A lone tyrosine stood among the mostly aliphatic side chains of the binding site on the target, an AAA family ATPase from Candidatus Marithrix sp. Canyon 246. The binder was a 66-residue minibinder. All structures and binding effects described here were model predictions, and experiments might show otherwise.

Target sequence, possibly a single domain: MLKRSIEYILKTALKISPIVLLKGARQVGKSTLAMSLSKNYIVLDDVSTRISAKDDPNRFIQNLEKPICIDEIQKAPELLESLKLYIDKHRKNGDFLITGSANILDMKAAKDTLAGRIIELIISSKLCKLM

Starting binder: NEFDLDFPEGMSEEDKERVLEIMRRVKDMGPGEKQKAFQELYYLAMRAILSPEEREIMDEFYRAAQ

Here is the predicted structure of the unmutated complex.
Amino acid sequence: MLKRSIEYILKTALKISPIVLLKGARQVGKSTLAMSLSKNYIVLDDVSTRISAKDDPNRFIQNLEKPICIDEIQKAPELLESLKLYIDKHRKNGDFLITGSANILDMKAAKDTLAGRIIELIISSKLCKLM
Amino acid sequence: NEFDLDFPEGMSEEDKERVLEIMRRVKDMGPGEKQKAFQELYYLAMRAILSPEEREIMDEFYRAAQ
Repeated sequence: MLKRSIEYILKTALKISPIVLLKGARQVGKSTLAMSLSKNYIVLDDVSTRISAKDDPNRFIQNLEKPICIDEIQKAPELLESLKLYIDKHRKNGDFLITGSANILDMKAAKDTLAGRIIELIISSKLCKLM
Repeated sequence: NEFDLDFPEGMSEEDKERVLEIMRRVKDMGPGEKQKAFQELYYLAMRAILSPEEREIMDEFYRAAQ
């Protein structure tokens, strides 16, 4: 029930925003949820992927097949500015589902960089107990 | 429906219609309005399945996000 409701609201958010940020603690199943909703998926925990993203963030974003989920965005925060630039030229709702830790510093950077382009959904440990 | 939404079980017809009303207007909203509208969409989705105690927890998160 709760899992289907979160899937529903993520799909709804993707219909109204070019980027949706899914935040929450690691154990809330963010990666599993993100993979179930997105045709294309990358995770920045993968060292090869992360090196490529950090080397040329703009080209990295341009070359991704959209729509896409980018998991663990906090591991390559350089991508945030590149996402902003891409969306400002190619605005299309639902192109990006990004996930990140609940770390306040990482979340503030995402909000500041992507203001006006992002909708954010927070899955807390209290809501996780309901699943 | 026109947005291809698979509404949660237990959502009232009133709440479903409110969701559709919001979705029809979202294209005309500015960024702050969109985020606030999404907070209502989130609340409507969760209200359908939460007990009164669980809803109280969600209301605390909602108020904190204001």

Initially, the binder's N-terminal loop lay against that tyrosine, target Tyr8, while its second helix covered target Leu2, Ile9, Ala13, Ile119 and Leu121. Each mutant was made from the parent, meaning the best design at that point, and all mutations were in the binder.

## Mutant 1: Phe3 and Arg63

The mutant carried tyrosine in place of Phe3, a loop residue that grazed target Lys15, and glutamate in place of Arg63, which had no lasting target contact from helix 3. Predicted affinity was about the same, and the parent was kept. Tyr3 made a backbone hydrogen bond to target Lys15, Glu63 found no partner, and binder Met46 lost contact with target Leu2. These changes may have offset one another.

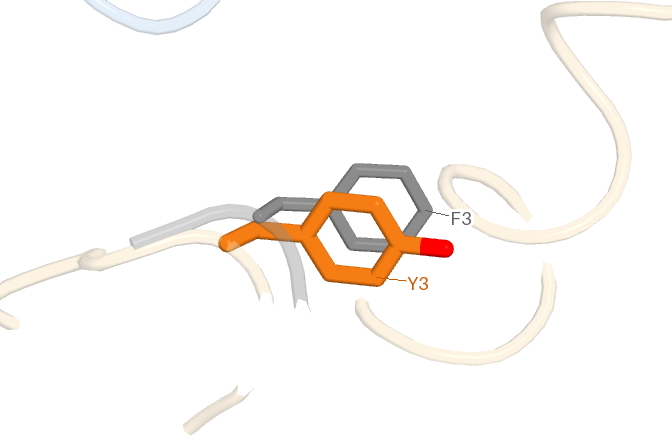
Tyrosine (orange) in place of Phe3 (gray), with no target residue (blue in other close-ups) near enough to be drawn. Dashes in these pictures mark polar contacts in a single prediction; a bond that most other predictions lack is treated as absent in the text.

## Mutant 2: Met58

Leucine was put in place of Met58, a helix 3 residue without persistent target contact. Following this mutation, the binder was predicted to bind less tightly. It could not be placed reliably on the target, and the contacts offered no explanation.

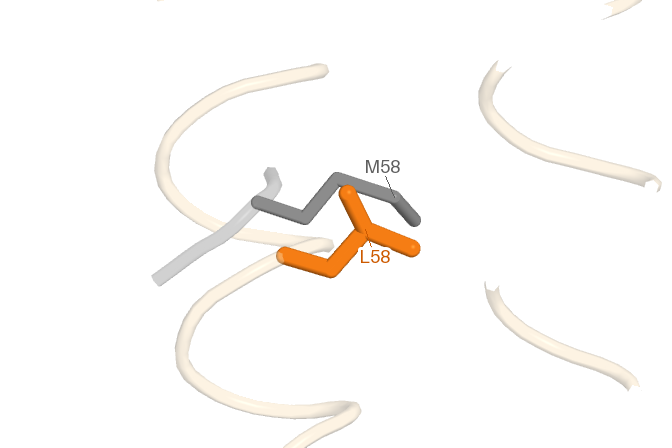
Leucine in place of Met58, with no target residue near enough to be drawn.

## Mutant 3: Tyr42

Glutamine was introduced in place of Tyr42, which rested against target Ile9 and Leu121 from helix 2. Relative to the parent, this weakened the modelled association. No dependable binding mode emerged. A smaller, flexible amide probably covered these hydrophobic residues less well than tyrosine.

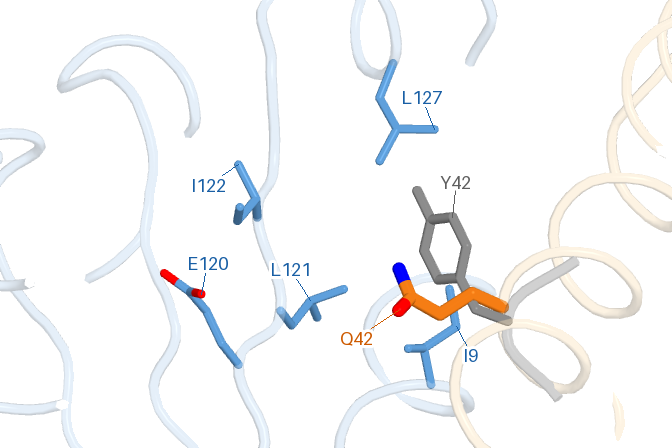
Glutamine in place of Tyr42, with target Ile9, Glu120, Leu121, Ile122 and Leu127.

## Mutant 4: Pro8 and Met46

This mutant had phenylalanine in place of Pro8, a loop residue lying on target Tyr8, and leucine in place of Met46, which met target Leu2 from helix 2. With these mutations, predicted binding improved, and both were carried forward.

The binder shifted on the target. Phe8 made no steady contact, whereas Leu46 reached target Leu2, Leu127 and Met131. Binder Phe3 gained target Tyr8, and binder Phe7 gained target Ser5 and Ile9, while binder Leu5 left target Tyr8 and Lys15, and binder Met23 left target Ile16. A better hydrophobic fit by leucine or the rearranged loop could have helped, but neither mutation was tested alone.

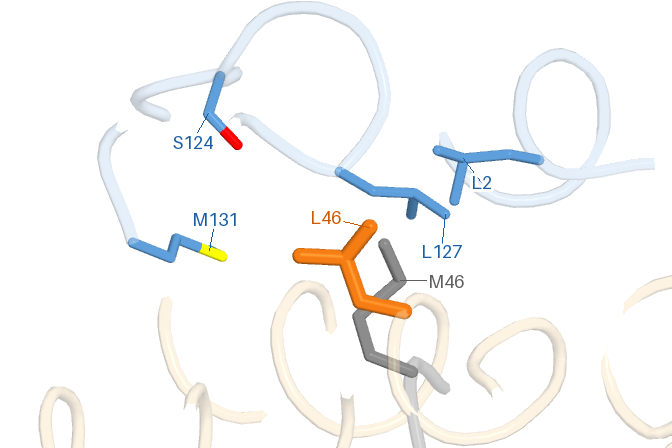
Leucine in place of Met46, with the old binder laid onto the new pose beside target Leu2, Ser124, Leu127 and Met131.

## Mutant 5: Lys34

Tyrosine was put in place of Lys34, which lay along target Ile16 and Ile119 from helix 2. Computed binding fell sharply against the parent. The complex had no well-defined arrangement, possibly because a rigid ring could not fit where the flexible lysine had.

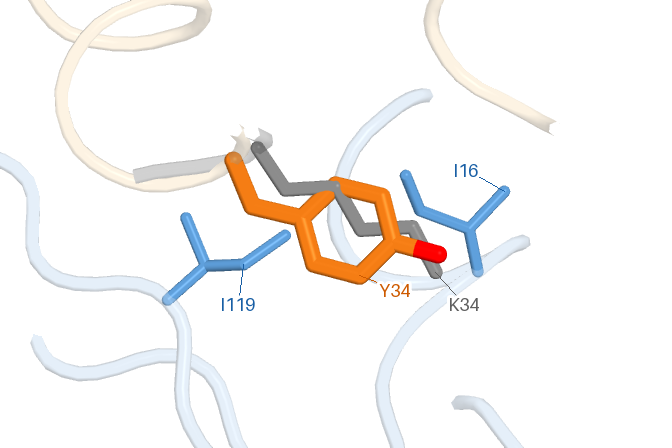
Tyrosine in place of Lys34, with target Ile16 and Ile119.

## Mutant 6: Phe8 and Ala45

Proline returned in place of Phe8, which had no steady target contact in the loop, alongside serine in place of Ala45, which brushed target Leu2, Ser5 and Ile9 from helix 2. The predicted outcome was a large loss of affinity, with no reliable placement. Proline may have disturbed the loop, or the serine hydroxyl may have suited its largely nonpolar surroundings poorly; the effects could not be separated.

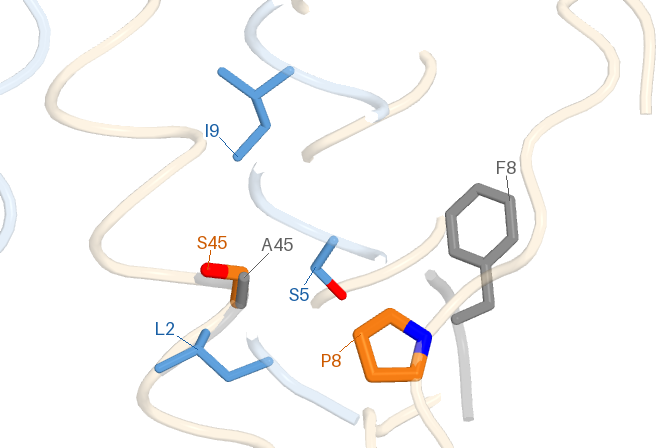
Serine in place of Ala45 and proline in place of Phe8, laid onto the parent's pose beside target Leu2, Ser5 and Ile9.

## Mutant 7: Phe61

Arginine was introduced in place of Phe61, a helix 3 residue with no lasting target contact. Following the mutation, the binder was expected to bind more tightly, and it became the parent. Arg61 only grazed target Lys126, a like charge, so the contacts did not explain the gain. A polar residue may simply have suited this peripheral position better.

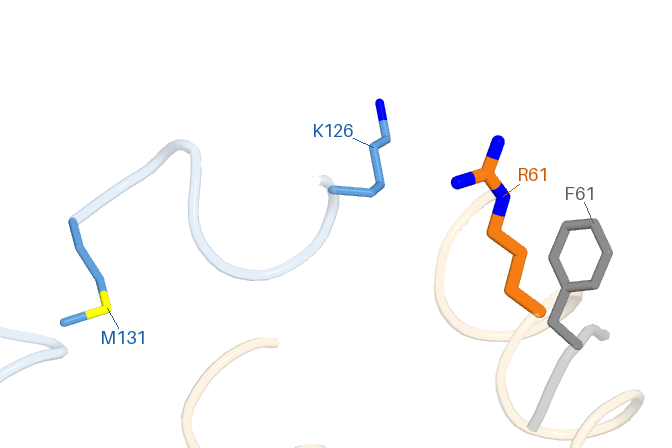
Arginine in place of Phe61, with target Lys126 and Met131.

## Mutant 8: Gln35 and Leu46

Helix 2 received aspartate in place of Gln35, which lay against target Glu120 and hydrogen-bonded to its backbone, and histidine in place of Leu46, which contacted target Leu2. Relative to the parent, the pair greatly weakened the predicted association and left the binding mode uncertain. Repulsion between aspartate and target Glu120 and a polar ring against target Leu2 were both plausible causes.

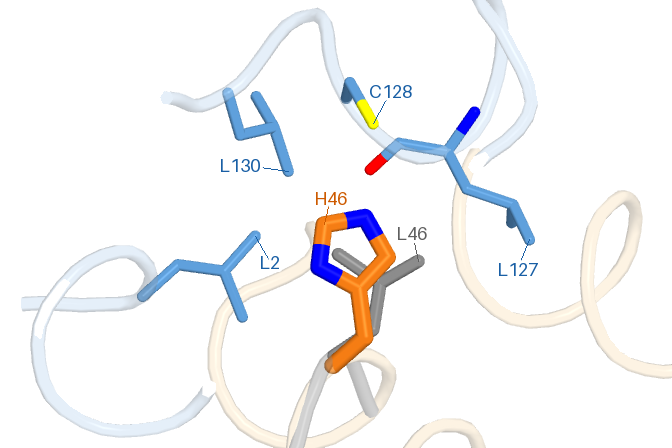
Histidine in place of Leu46, laid onto the parent's pose beside target Leu2, Leu127, Cys128 and Leu130.

## Mutant 9: Ala45

Glycine was put in place of Ala45, which lightly touched target Leu2 and Ser5. With this mutation, modelled binding weakened greatly, and no dependable complex was obtained. Glycine, like the serine of mutant 6, favors helices less than alanine and is less hydrophobic, so the methyl group may have both steadied helix 2 and filled a small gap.

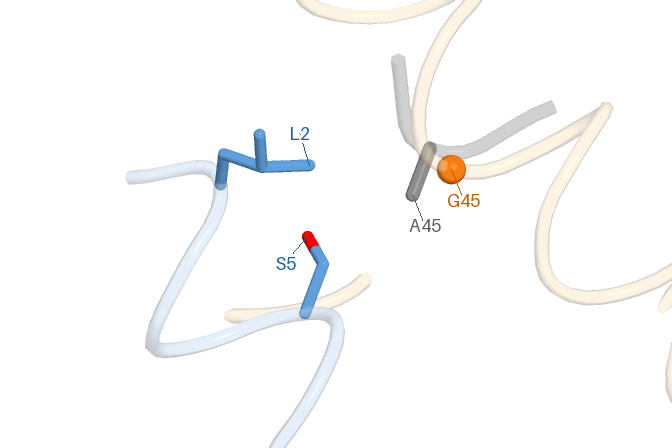
Glycine in place of Ala45, with target Leu2 and Ser5.

## Mutant 10: Lys34 and Glu54

The mutant combined leucine in place of Lys34, which contacted target Ile16 and Ile119, with valine in place of Glu54, then without steady target contact in helix 3. Predicted binding was far below that of the parent. Leu34 kept both isoleucine contacts and Val54 reached target Leu130, but binder Val26 lost target Ile16. That loss, or the removal of either charge, may have outweighed the added hydrophobic surface.

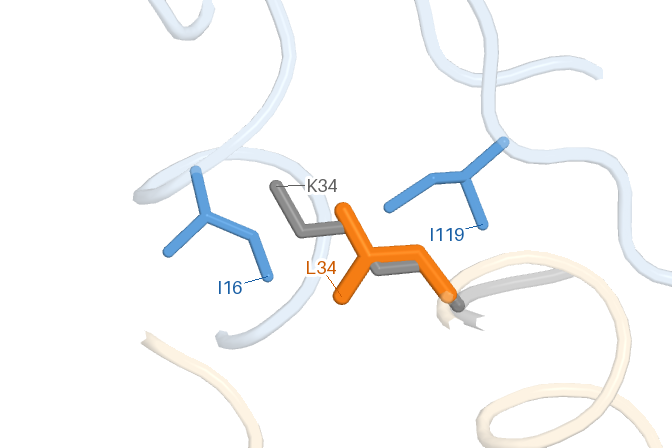
Leucine in place of Lys34, with target Ile16 and Ile119.

## Mutant 11: Tyr42

Phenylalanine was put in place of Tyr42, which by then sat against target Ile6, Leu121 and Ile123. The computed outcome was a large loss of affinity. Phe42 retained target Ile6 and Ile123 but exchanged Leu121 for Ile9. Together with mutant 3, this suggested that both ring and hydroxyl mattered, although no hydrogen bond to the target accounted for the hydroxyl's role.

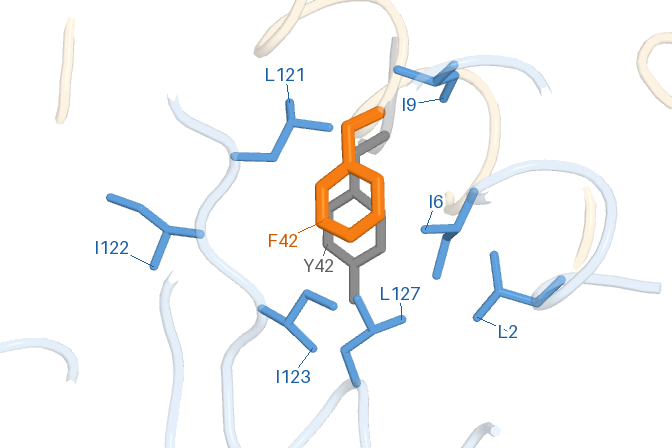
Phenylalanine in place of Tyr42, with target residues including Ile6, Ile9, Leu121 and Ile123.

## Mutant 12: Phe38

Leucine was introduced in place of Phe38, a helix 2 residue spanning target Ile9, Thr12, Ala13, Ile16 and Ile119. Following this mutation, the binder was predicted to bind less tightly. Leu38 reached only target Ile9, Thr12 and Ala13. Binder Gln39 lost its packing against target Ile122, although binder Lys34 gained a hydrogen bond to the backbone of target Ile16. Leucine was apparently too small to bridge the target's helix and strand.

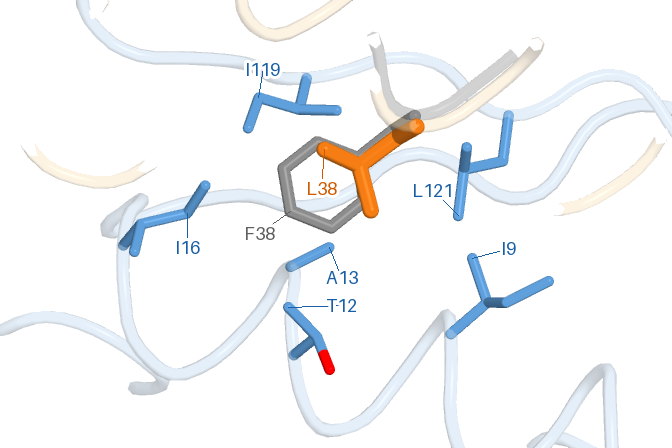
Leucine in place of Phe38, with target Ile9, Thr12, Ala13, Ile16, Ile119 and Leu121.

## Mutant 13: Glu9

Glutamine was put in place of Glu9, a loop residue that skimmed target Met1. The mutation did not appreciably alter the modelled association relative to the parent, which was retained. Gln9 made the same marginal contact, suggesting that the charge mattered little.

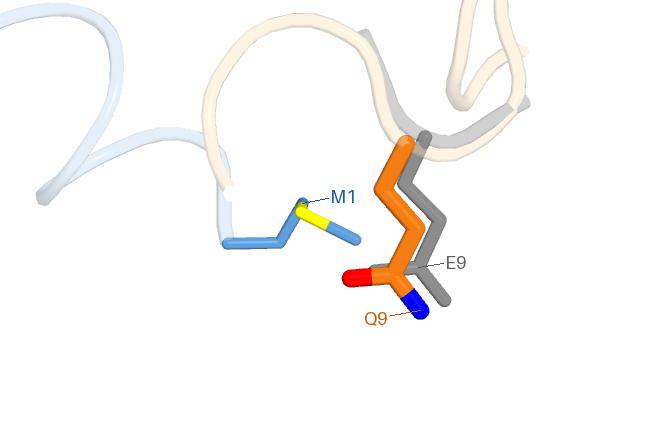
Glutamine in place of Glu9, with target Met1.

## Mutant 14: Arg61

Lysine was put in place of Arg61, which grazed target Lys126 from helix 3. With lysine, predicted binding held about steady, and arginine was kept. Lys61 brushed the same residue, consistent with a position that accepted either long, positively charged side chain.

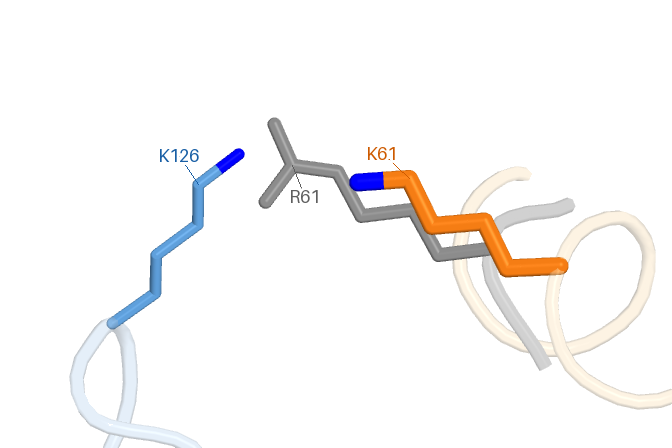
Lysine in place of Arg61, with target Lys126.

## Mutant 15: Asp4

Glycine was introduced in place of Asp4, a loop residue resting on target Tyr8. Computed binding rose against the parent, and the mutation was carried forward. Gly4 itself only skimmed that ring, but binder Asp6 now lay against it and hydrogen-bonded to it, and binder Phe3 gained target Ile9. Glycine's backbone freedom probably let the loop settle more closely around the tyrosine.

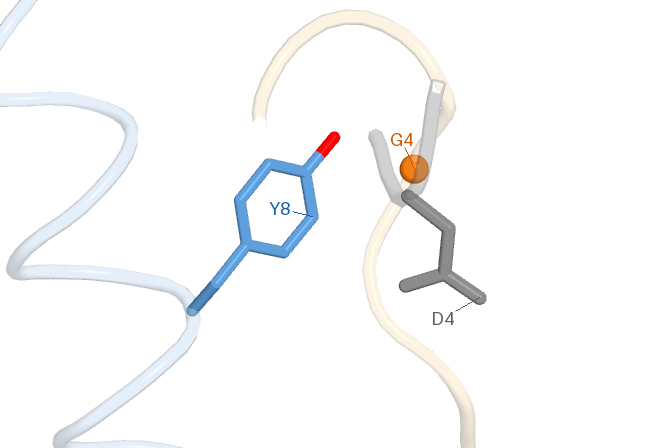
Glycine in place of Asp4, with target Tyr8.

## Mutant 16: Glu54

Leucine was put in place of Glu54, which in this parent lightly touched target Leu127 and Met131. The predicted outcome was a loss of affinity. Leu54 lay against target Leu130, as valine had in mutant 10, so the new contact did not explain the loss. Glutamate may have served the binder's own structure or charge balance.

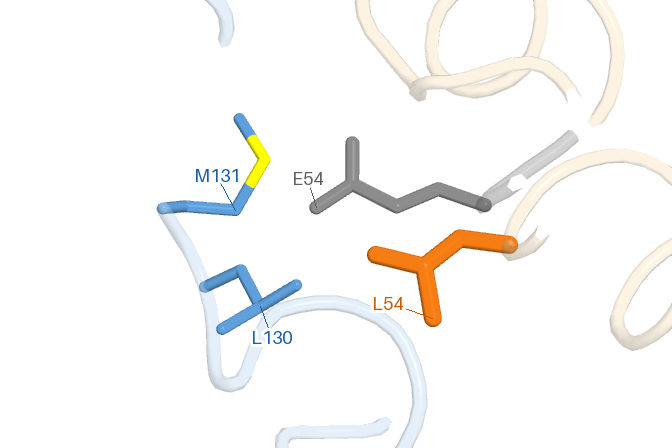
Leucine in place of Glu54, with target Leu130 and Met131.

## Mutant 17: Tyr42

Lysine was introduced in place of Tyr42, which still contacted target Ile6, Leu121 and Ile123. Following this mutation, the binder was expected to bind far less tightly, and its position became uncertain. Losing the tyrosine while bringing a charge into a hydrophobic patch was the likely cause.

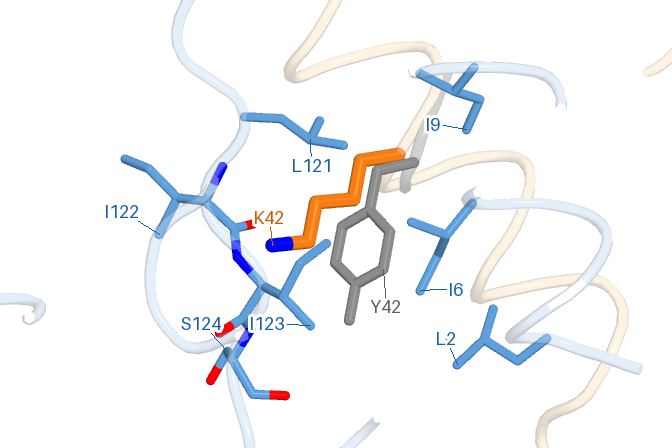
Lysine in place of Tyr42, laid onto the parent's pose beside target residues including Ile6, Ile9, Leu121 and Ile123.

## Mutant 18: Met58

Leucine was again put in place of Met58, which now brushed target Leu127 from helix 3. Relative to the parent, this greatly weakened the predicted association. Leu58 had no steady target contact. Binder Met23 gained target Tyr8, but binder Asp6 lost its packing and hydrogen bond there, and binder Phe3 lost target Ile9. These distant changes, together with mutant 2, suggested that methionine supported the binder's own fold.

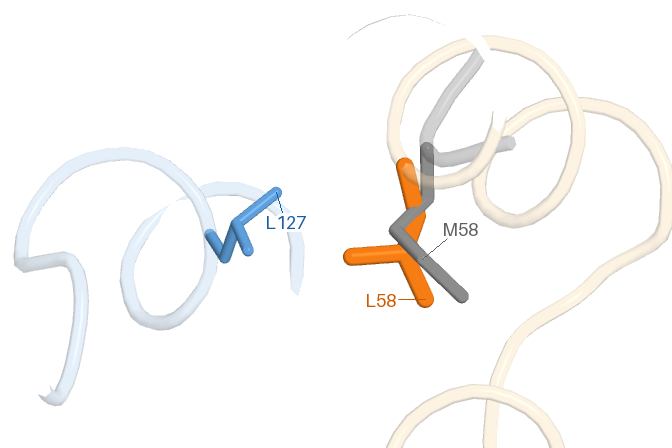
Leucine in place of Met58, with target Leu127.

## Final design and requirements of the site

The best design was mutant 15, which was predicted to bind far better than the starting binder. It carried glycine in place of Asp4, phenylalanine in place of Pro8, leucine in place of Met46 and arginine in place of Phe61.

Final binder: NEFGLDFFEGMSEEDKERVLEIMRRVKDMGPGEKQKAFQELYYLALRAILSPEEREIMDERYRAAQ

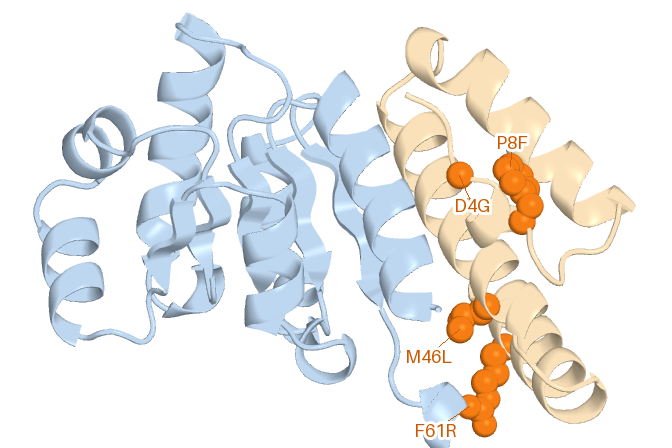
The final complex, with the target in pale blue, the binder in pale orange and the side chains that differ from the start as orange spheres.

The predictions favored a binder whose second helix covered the hydrophobic surface between the target's N-terminal helix and neighboring strand. At its center, they preferred phenylalanine at binder position 38, reaching from target Ile9 to Ile16 and Ile119, and tyrosine at 42, against target Ile6, Leu121 and Ile123. Around these lay a flexible lysine at binder position 34, a small, helix-forming alanine at 45, and the aliphatic Leu46 and Ile49 over target Leu2. Binder Gln35 and Gln39 hydrogen-bonded to the backbone of target Glu120 and Ile122, respectively, although neither was tested alone.

Around target Tyr8, the models favored a pliable loop with glycine at binder position 4. Binder Phe3, Asp6 and Phe7 gathered around the ring, and Asp6 also formed a salt bridge with target Arg4. In the binder's third helix, they favored glutamate at 54, methionine at 58, and lysine or arginine at 61, where arginine finally rested against target Leu130.

The predictions argued against shrinking binder Phe38, against even a conservative replacement of binder Tyr42, and against glycine at position 45 or tyrosine at 34. They also disfavored trading binder Glu54 for a hydrophobic contact, or treating a residue such as binder Met58 as dispensable because it made little contact with the target.